The target is (S)-2-haloacid dehalogenase from the Rhizobium/Agrobacterium group.

Target sequence: MPSNCQEEIEVNQNFKAFVFDAYGTLYDVQSVEATVEAAFPGKGSLITSVWRMKQLEYSWLVTLMERYEDFWSLTLRSLNYTLRSLGLSADSQLLQDVAAAYLDLKPYDDARSCLERLQPRRRAILSNGSRSMLSSLTANSGLHQLLDNILSVDVARVFKPAPQAYRLVDEELGVARDQVVFVSSNGFDICGAKSFGFTVVRVARFGGENIKEQMARSEMGGRILYHLMRGSAEALDYPADFTVRSLSEIPDLFSNQERKG

Starting minibinder sequence: SEREKRRKKTQVYLLFTLIEGAIEEGEKRGLSYAEIRAIVNRIIDKVQAYLDKLDREGKVPTKEDKQAFIDKVLAEVFA

Backbone model:
């Protein structure tokens, strides 16, 4: 009986903080589609998807160029780019009104429950969003009351996946990187966090099988394009340590850590 | 509903405008991240109370009403 697996190898994991990505992880970025559709009928899905892809691309470009602008600025610039590329126009007020949808994204249904069930463990956001964007977003959803820290990359003046962005967690929370559980649905963020040294949980927000079914029926839209571009794990050899389909799985996944701590 | 949509739009506008102003002013004063967060939490409470009052009174605020509220709240949280 002693040679049995009943005396499993003890792993001393002492996790001190759960750090969440915001856009696409706690908040559904596609929830802006209704606002975009109202402003540009018939083009909501396409604009929403191209806009998000350019927003992320611009965050990488300005980091590589060492010409930081905050994410609100990039949200407006990427919207303007997207509209111009489609032969559409919008004055400054319309751009601001449409971009304001990023201040009021719908949280995923599992976000509040996950954060509540992790209490009293430390819960933080680390996000590309500007300080104002994140404060507004969390206030509009009420999640600000469930978060111990809301960390914006504004402090580091680089965007994810630059390692300086993840270093904010160590610096601001006073925790070692091997004491952090980092939660994200975004492939670039998973790679950045894993390469930095966090324990990473991927939240798989998209089903790959649904994409194949829709493509086989020749029904294509911007939401399917976005899912194709961002829904799968990146093939860069920095896999998450765990993959879940819902944030609701996370409290249970780490409940045994208290016994070992 | 149309009332819920109008309330939400007002909330988004007031919160973002006030929070941007508070962060800018707090940084100018050299306030810590924690001090600014405390100010932001007070702003959230004041905006909620204002929206609740508007709903009870059945009022839709004008642009001038919103600006007056913004000026008042910024003065209060930095007094």
């Amino acid at each position: 009986m002693p040679s049995n697996c009943q005396e499993e190898i003890e792993v001393n994991q002492n996790f001190k903080a759960f750090v969440f990505d915001a856009y696409g992880t706690l908040y559904d970025v596609q929830s802006v589609e209704a606002t975009v559709e109202a402003a540009f009928p018939g083009k909501g899905s396409l604009i929403t998807s191209v806009w998000r892809m350019k927003q992320l691309e611009y965050s990488w470009l300005v980091t590589l160029m060492e010409r930081y602008e905050d994410f609100w600025s990039l949200t407006l610039r990427s919207l303007n780019y997207t509209l111009r590329s489609l032969g559409l126009s919008a004055d400054s007020q319309l751009l601001q009104d449409v971009a304001a949808a990023y201040l009021d994204l719908k949280p995923y249904d599992d976000a509040r429950s996950c954060l509540e069930r992790l209490q009293p463990r430390r819960r933080a956001i680390l996000s590309n969003g500007s300080r104002s964007m994140l404060s507004s977003l969390t206030a509009n959803s009420g999640l600000h009351q469930l978060l111990d820290n809301i960390l914006s990359v504004d402090v580091a003046r680089v965007f994810k996946p630059a390692p300086q962005a993840y270093r904010l967690v160590d610096e601001e929370l006073g925790v070692a990187r091997d004491q952090v559980v980092f939660v994200s649905s975004n492939g670039f963020d998973i790679c950045g966090a894993k390469s930095f040294g966090f324990t990473v949980v991927r939240v798989a927000r998209f089903g790959g099988e649904n994409i194949k079914e829709q493509m086989a029926r020749s029904e294509m839209g911007g939401r399917i394009l976005y899912h194709l571009m961002r829904g799968s794990a990146e093939a860069l050899d920095y896999p998450a340590d765990f993959t879940v389909r819902s944030l609701s799985e996370i409290p249970d996944l780490f409940s045994n850590q208290e016994r070992k701590g | 509903s149309e009332r819920e949509k109008r309330r939400k739009k007002t909330q988004v506008y007031l919160l973002f405008t006030l929070i941007e102003g508070a962060i800018e002013e707090g940084e100018k004063r050299g306030l810590s991240y924690a001090e600014i967060r405390a100010i932001v939490n007070r702003i959230i409470d004041k905006v909620q109370a204002y929206l609740d009052k508007l709903d009870r009174e059945g009022k839709v605020p004008t642009k001038e009403d919103k600006q007056a509220f913004i000026d008042k709240v910024l003065a209060e949280v930095f007094a």

All structures and effects on binding described here are computed, not measured.

The first candidate carries two mutations in the binder's first helix, isoleucine 19 to threonine and isoleucine 23 to glutamine, and is expected to be a much weaker binder than the starting design, which is the initial baseline. Ile19 lies against the target's Ser132 and Ser135, and Ile23 against its Arg131. The replacements keep these contacts and add hydrogen bonds, Thr19 to Ser135 and Gln23 to Arg131. Those bonds may not repay the loss of nonpolar surface, though the cost cannot be assigned to either mutation alone.

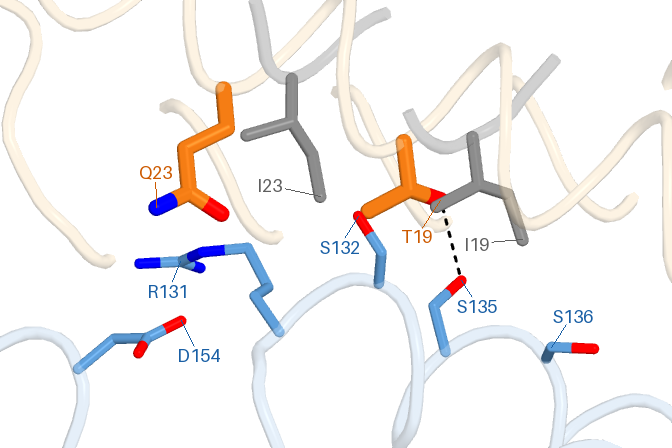
Isoleucine 19 to threonine and isoleucine 23 to glutamine near the target's Arg131, Ser132 and Ser135, with old side chains gray, new ones orange and target residues blue. In every panel, a dashed line is a polar contact in that particular model; the text counts only contacts that most of the models share.

Mutating phenylalanine 16 to leucine, also in the first helix, is predicted to be strongly deleterious. In the baseline, the ring sits among the target's Trp72, Leu103, Ser132 and Met133. With leucine, the binder has no reliably modelled position on the target. Leucine is hydrophobic too, so the site probably depends on the size and flat shape of the ring.

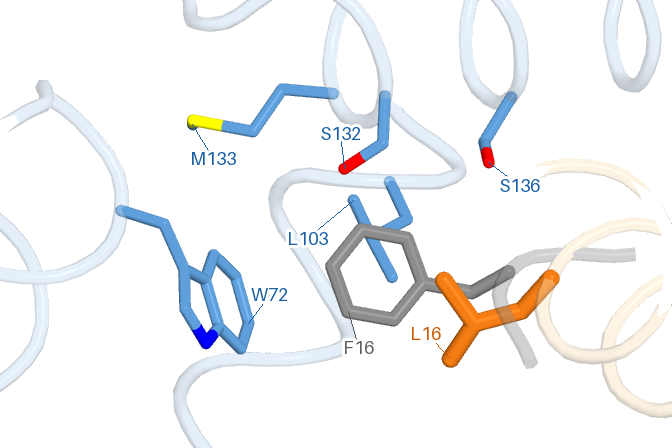
Phenylalanine 16 to leucine, with the target's Trp72, Leu103, Ser132 and Met133.

With glutamate 27 to tyrosine in the first helix and arginine 37 to phenylalanine in the second, the modelled interaction gets weaker. Glu27 forms a salt bridge with the target's Arg131, where Tyr27 offers only a hydrogen bond. Arg37 donates hydrogen bonds to the target backbone at Leu147 and Asp148, which a phenyl ring cannot do, and Phe37 merely grazes Arg131. Either loss could account for the result.

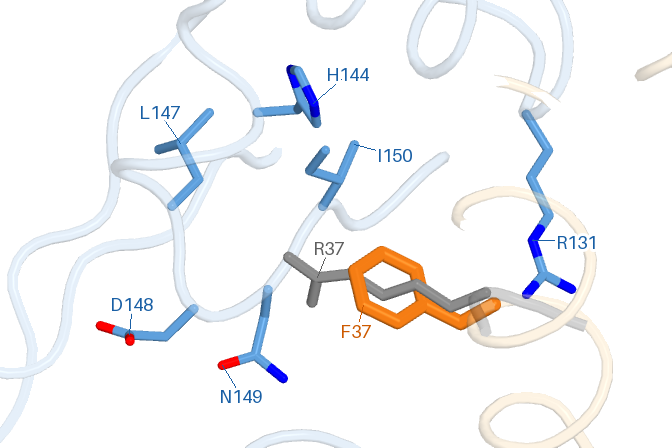
Arginine 37 to phenylalanine, with the target's Arg131, Leu147 and Asp148.

Glutamine 11 to histidine, in the first helix, is computed to be unfavorable. The glutamine hydrogen-bonds to the target's Asn140, whereas histidine makes only marginal contact with it. The binder's Ile44 also loses its contact with the target's His144. Histidine can form hydrogen bonds, but its shorter, stiffer side chain may be unable to place a partner atom where Asn140 needs it.

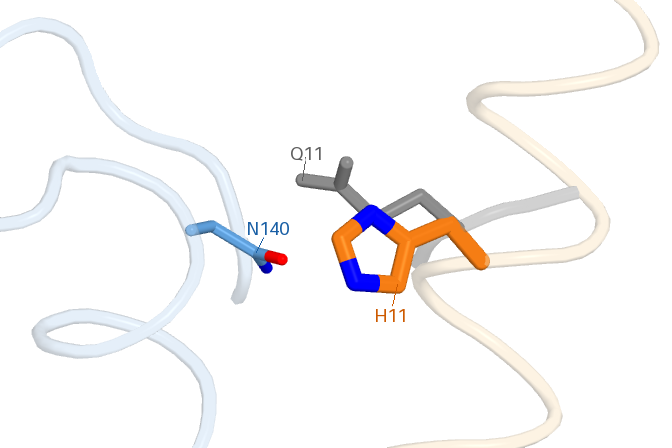
Glutamine 11 to histidine beside the target's Asn140.

Changing isoleucine 44 to glycine in the second helix makes the modelled interaction much weaker. Ile44 rests on the target's Ala139 and His144, and glycine, having no side chain, keeps no consistent contact with the target. The loss of this nonpolar packing is the likely cause, and the flexibility of glycine may also loosen the helix.

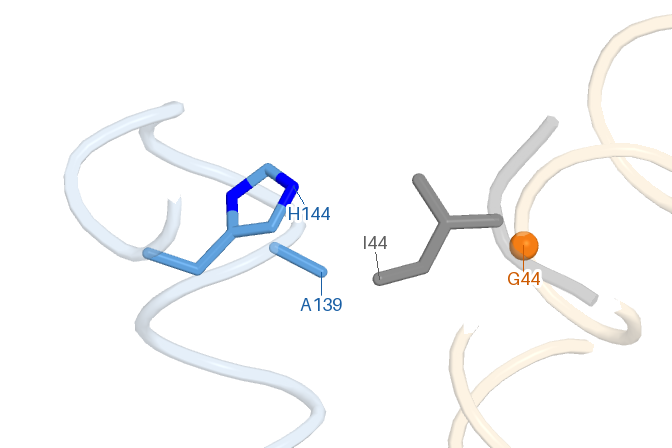
Isoleucine 44 to glycine, with the target's Ala139 and His144.

The candidate with phenylalanine 16 to valine is expected to be a far weaker binder. As with leucine, no dependable bound arrangement emerges. Valine is smaller still and presumably cannot span the target's Trp72, Leu103, Ser132 and Met133. Its branching close to the backbone also suits a helix less well.

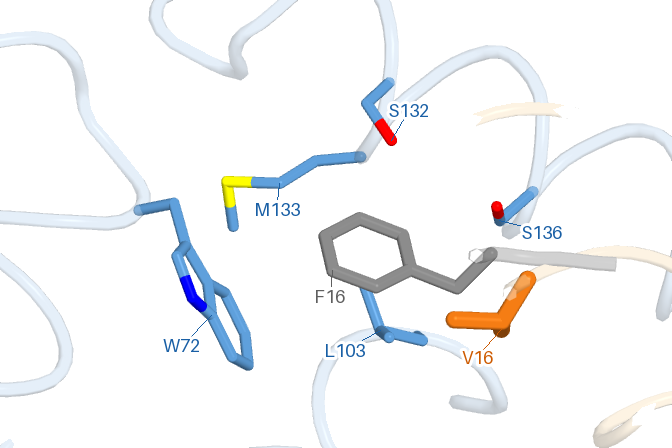
Phenylalanine 16 to valine, shown with the target's Trp72, Leu103, Ser132 and Met133.

Glutamate 27 to tryptophan is computed to be highly unfavorable. It removes the negative charge that pairs with the target's Arg131, and the resulting complex is too uncertain for new contacts to be read from it. An indole ring can in principle stack on arginine, but here a bulky neutral group appears to be a poor substitute for the salt bridge.

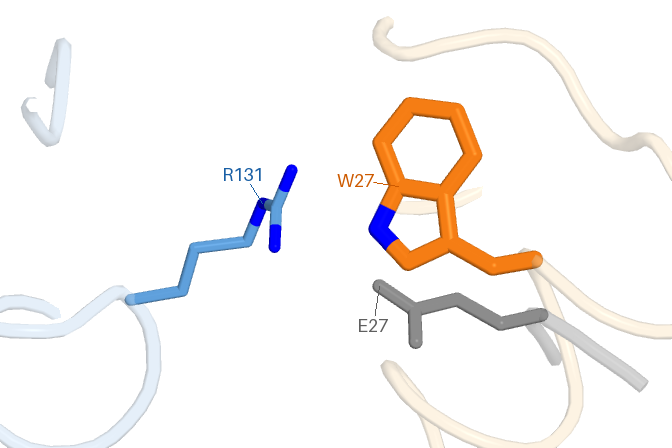
Glutamate 27 to tryptophan next to the target's Arg131.

Together, lysine 8 to arginine and glutamine 11 to arginine are predicted to be beneficial. Near the start of the first helix, Arg8 keeps the packing and salt bridge that lysine makes with the target's Asp104. Arg11 retains the hydrogen bond to the target's Asn140 and adds one to that residue's backbone. Arginine's reach and multiple donors plausibly suit both sites, but the gain belongs to the pair. Both mutations enter the baseline.

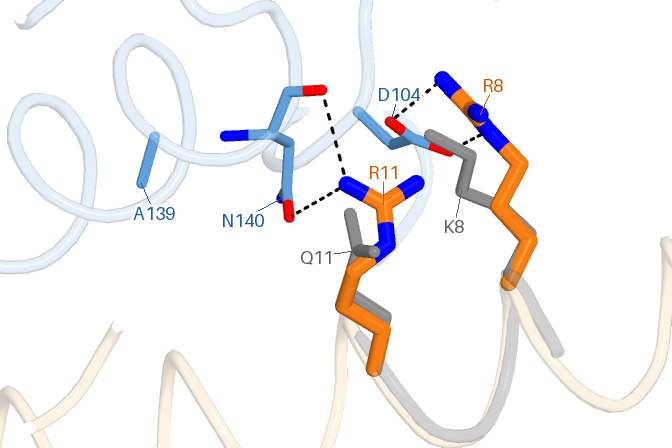
Lysine 8 to arginine and glutamine 11 to arginine, with the target's Asp104, Ala139 and Asn140.

When valine 12 to arginine is added, the modelled interaction gets weaker. Val12, in the first helix, nestles against the target's Leu103 and Asp104. Arginine keeps both contacts, reaches the target's Ala100 and forms a salt bridge with Asp104, so the contacts alone do not explain the decline. One possibility is that Asp104, already paired with the binder's Arg8, gains little from another positive charge, while a compact nonpolar group better suits Leu103.

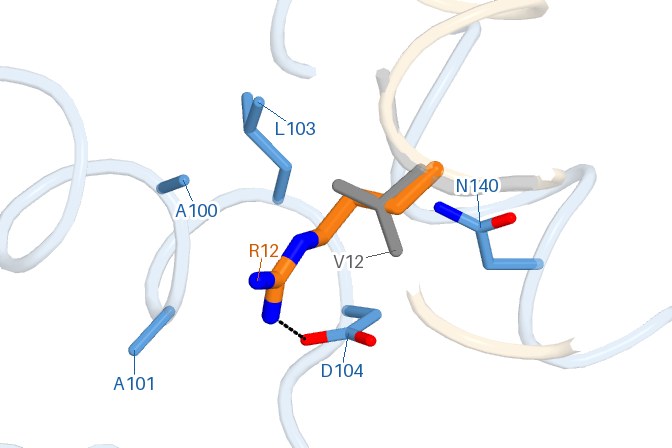
Valine 12 to arginine, with the target's Ala100, Leu103 and Asp104.

Phenylalanine 16 to glutamine is predicted to be severely deleterious. Gln16 still touches the target's Leu103 and finds a hydrogen bond to Ser136, but it gives up Trp72, Ser132 and Met133. Taken with leucine and valine, this suggests that neither a smaller hydrophobe nor a polar bond replaces the broad coverage of the aromatic ring.

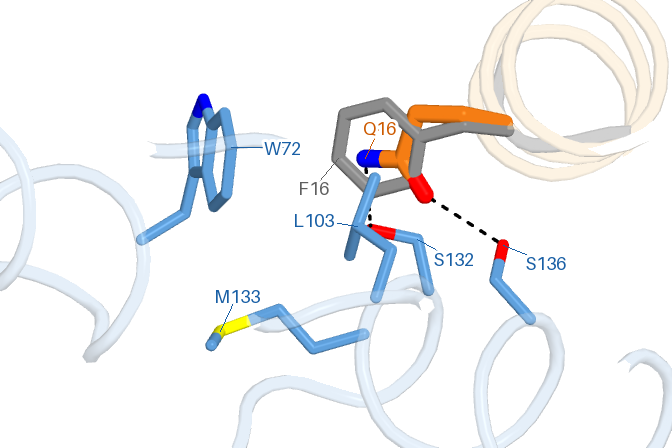
Phenylalanine 16 to glutamine, with the target's Trp72, Leu103, Met133 and Ser136.

Isoleucine 19 to phenylalanine gives a candidate that is expected to be a stronger binder. The ring keeps isoleucine's contacts with the target's Ser132 and Ser135 and extends to Ser136, while the binder's neighboring Glu20 gains a hydrogen bond to Ser132. Small serine side chains probably leave room for a broad nonpolar face to lie along this target helix, even though they are polar themselves. Phe19 is carried into the baseline.

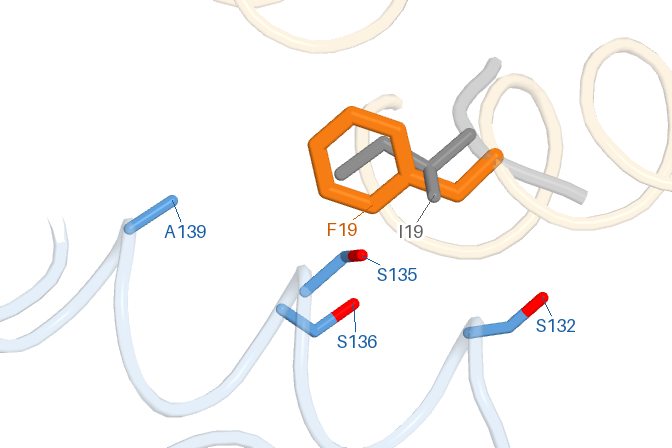
Isoleucine 19 to phenylalanine over the target's Ser132, Ser135 and Ser136.

The mutation of arginine 8 to glutamine is computed to be unfavorable. In the current baseline, Arg8 forms a salt bridge with the target's Asp104 and a hydrogen bond to the backbone of Asn140. Glutamine is left with only a hydrogen bond to Asp104. Being shorter and uncharged, it apparently cannot link the two sites or match the electrostatic pull of a basic residue.

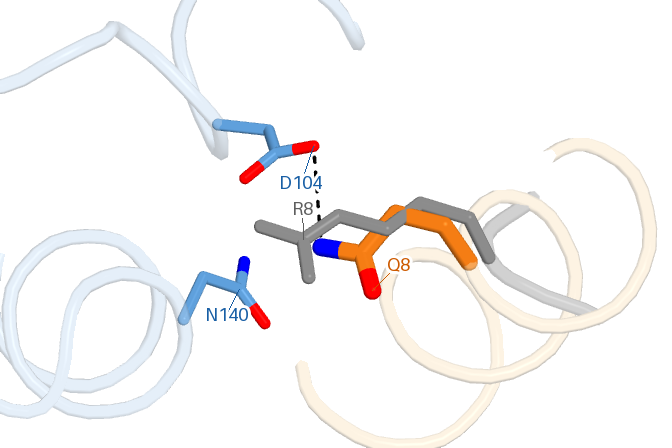
Arginine 8 to glutamine, with the target's Asp104 and Asn140.

With phenylalanine 19 to tyrosine, the modelled interaction gets markedly weaker. Tyrosine covers the same target residues, Ser132, Ser135 and Ser136, and the visible loss lies elsewhere, in the hydrogen bond from the binder's Arg37 to the target backbone at His144. That hardly explains so large an effect. The added hydroxyl finds no hydrogen-bond partner on the target, so it may be costly to bury or may nudge the binder out of place.

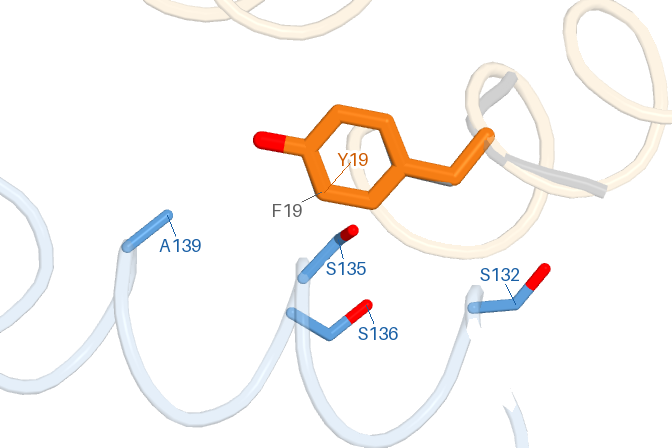
Phenylalanine 19 to tyrosine, with the target's Ser132, Ser135, Ser136 and Ala139.

Tyrosine 33 to aspartate, in the second helix, is predicted to be neutral. Tyr33 hydrogen-bonds to the target backbone at Ile150, and aspartate exchanges that bond for a salt bridge with the target's Arg131. The two interactions seem to be of similar worth, suggesting that this position has more than one way to contribute. The baseline keeps tyrosine.

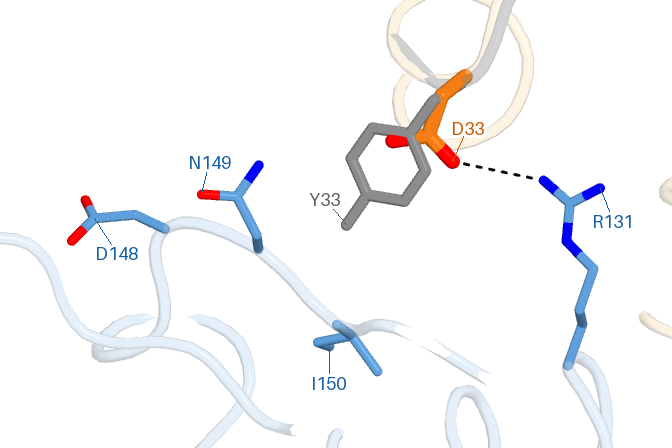
Tyrosine 33 to aspartate, with the target's Arg131 and Ile150.

Combining arginine 11 to leucine with glutamate 27 to asparagine yields a candidate expected to be a weaker binder. Leucine cannot continue the hydrogen bonding of Arg11 to the target's Asn140 and only brushes it. Asn27 loses the salt bridge to the target's Arg131 and holds no lasting contact. The binder's Tyr33 now leans on Arg131, apparently without making up the difference. Both mutations remove a polar link, and their shares of the effect are unknown.

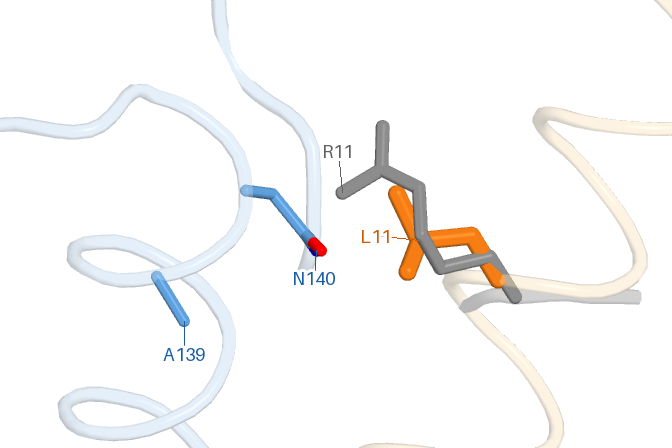
Arginine 11 to leucine, with the target's Ala139 and Asn140.

Glutamate 27 to aspartate is computed to be favorable, and this candidate becomes the baseline. Both acids form a salt bridge with the target's Arg131, so the contacts do not reveal the source of the gain. The shorter side chain may hold its carboxylate in place with less loss of flexibility. Unlike tyrosine, tryptophan and asparagine, it preserves the negative charge.

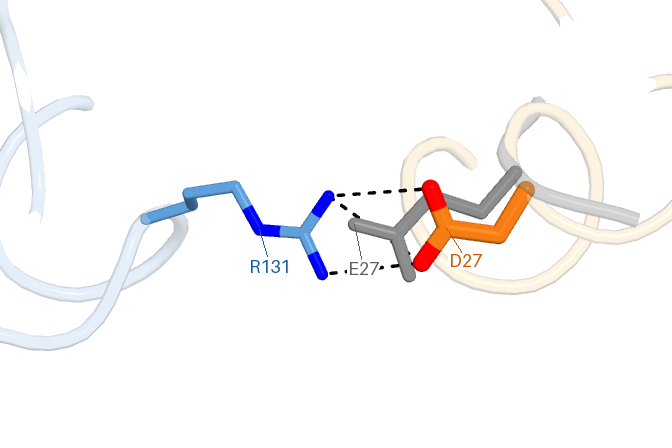
Glutamate 27 to aspartate beside the target's Arg131.

The best design is this Asp27 candidate, which also carries lysine 8 to arginine, glutamine 11 to arginine and isoleucine 19 to phenylalanine. It is expected to be a much stronger binder than the starting design, and its interface is modelled with confidence.

Final sequence: SEREKRRRKTRVYLLFTLFEGAIEEGDKRGLSYAEIRAIVNRIIDKVQAYLDKLDREGKVPTKEDKQAFIDKVLAEVFA

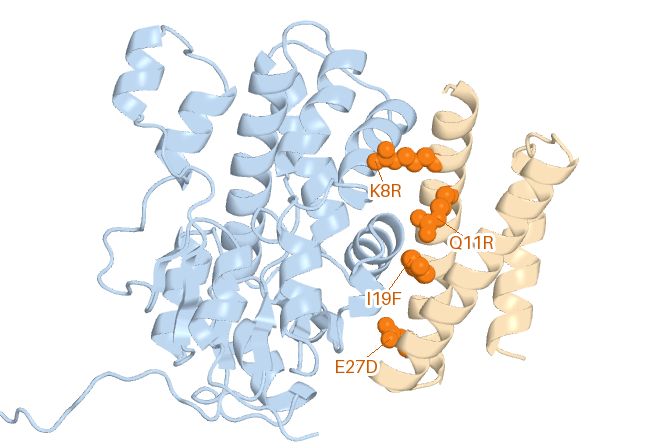
The whole final complex, with the target pale blue, the binder pale orange and side chains that differ from the start as orange spheres.

The predictions favor a nonpolar center on the binder. Phe16 matters most clearly, covering the target's Trp72, Leu103, Ser132 and Met133, and a second phenylalanine at 19 lies along the target's Ser132, Ser135, Ser136 and Ala139. Compact hydrophobes support them: Val12 against the target's Leu103, Ile44 against Ala139 and His144, and Ile23 against Arg131 and Ser132, though Ile23 is tested only in a pair.

Around that center, the predictions favor matched charges and well-placed hydrogen bonds. These are a basic residue at 8 for the target's Asp104, a long donor such as arginine at 11 for Asn140, and an acid at 27, preferably aspartate, for Arg131. The binder's Arg37 bonds to the target backbone at His144, Leu147 and Asp148 and seems worth keeping, although its own contribution is not isolated. Position 33 accepts tyrosine or aspartate.

The predictions argue against smaller or polar residues at 16, tyrosine at 19, glycine at 44, arginine at 12, histidine at 11 and loss of charge at 8 or 27. An added hydrogen bond or salt bridge is no guarantee of a better modelled interaction with this target, especially where it replaces a nonpolar side chain.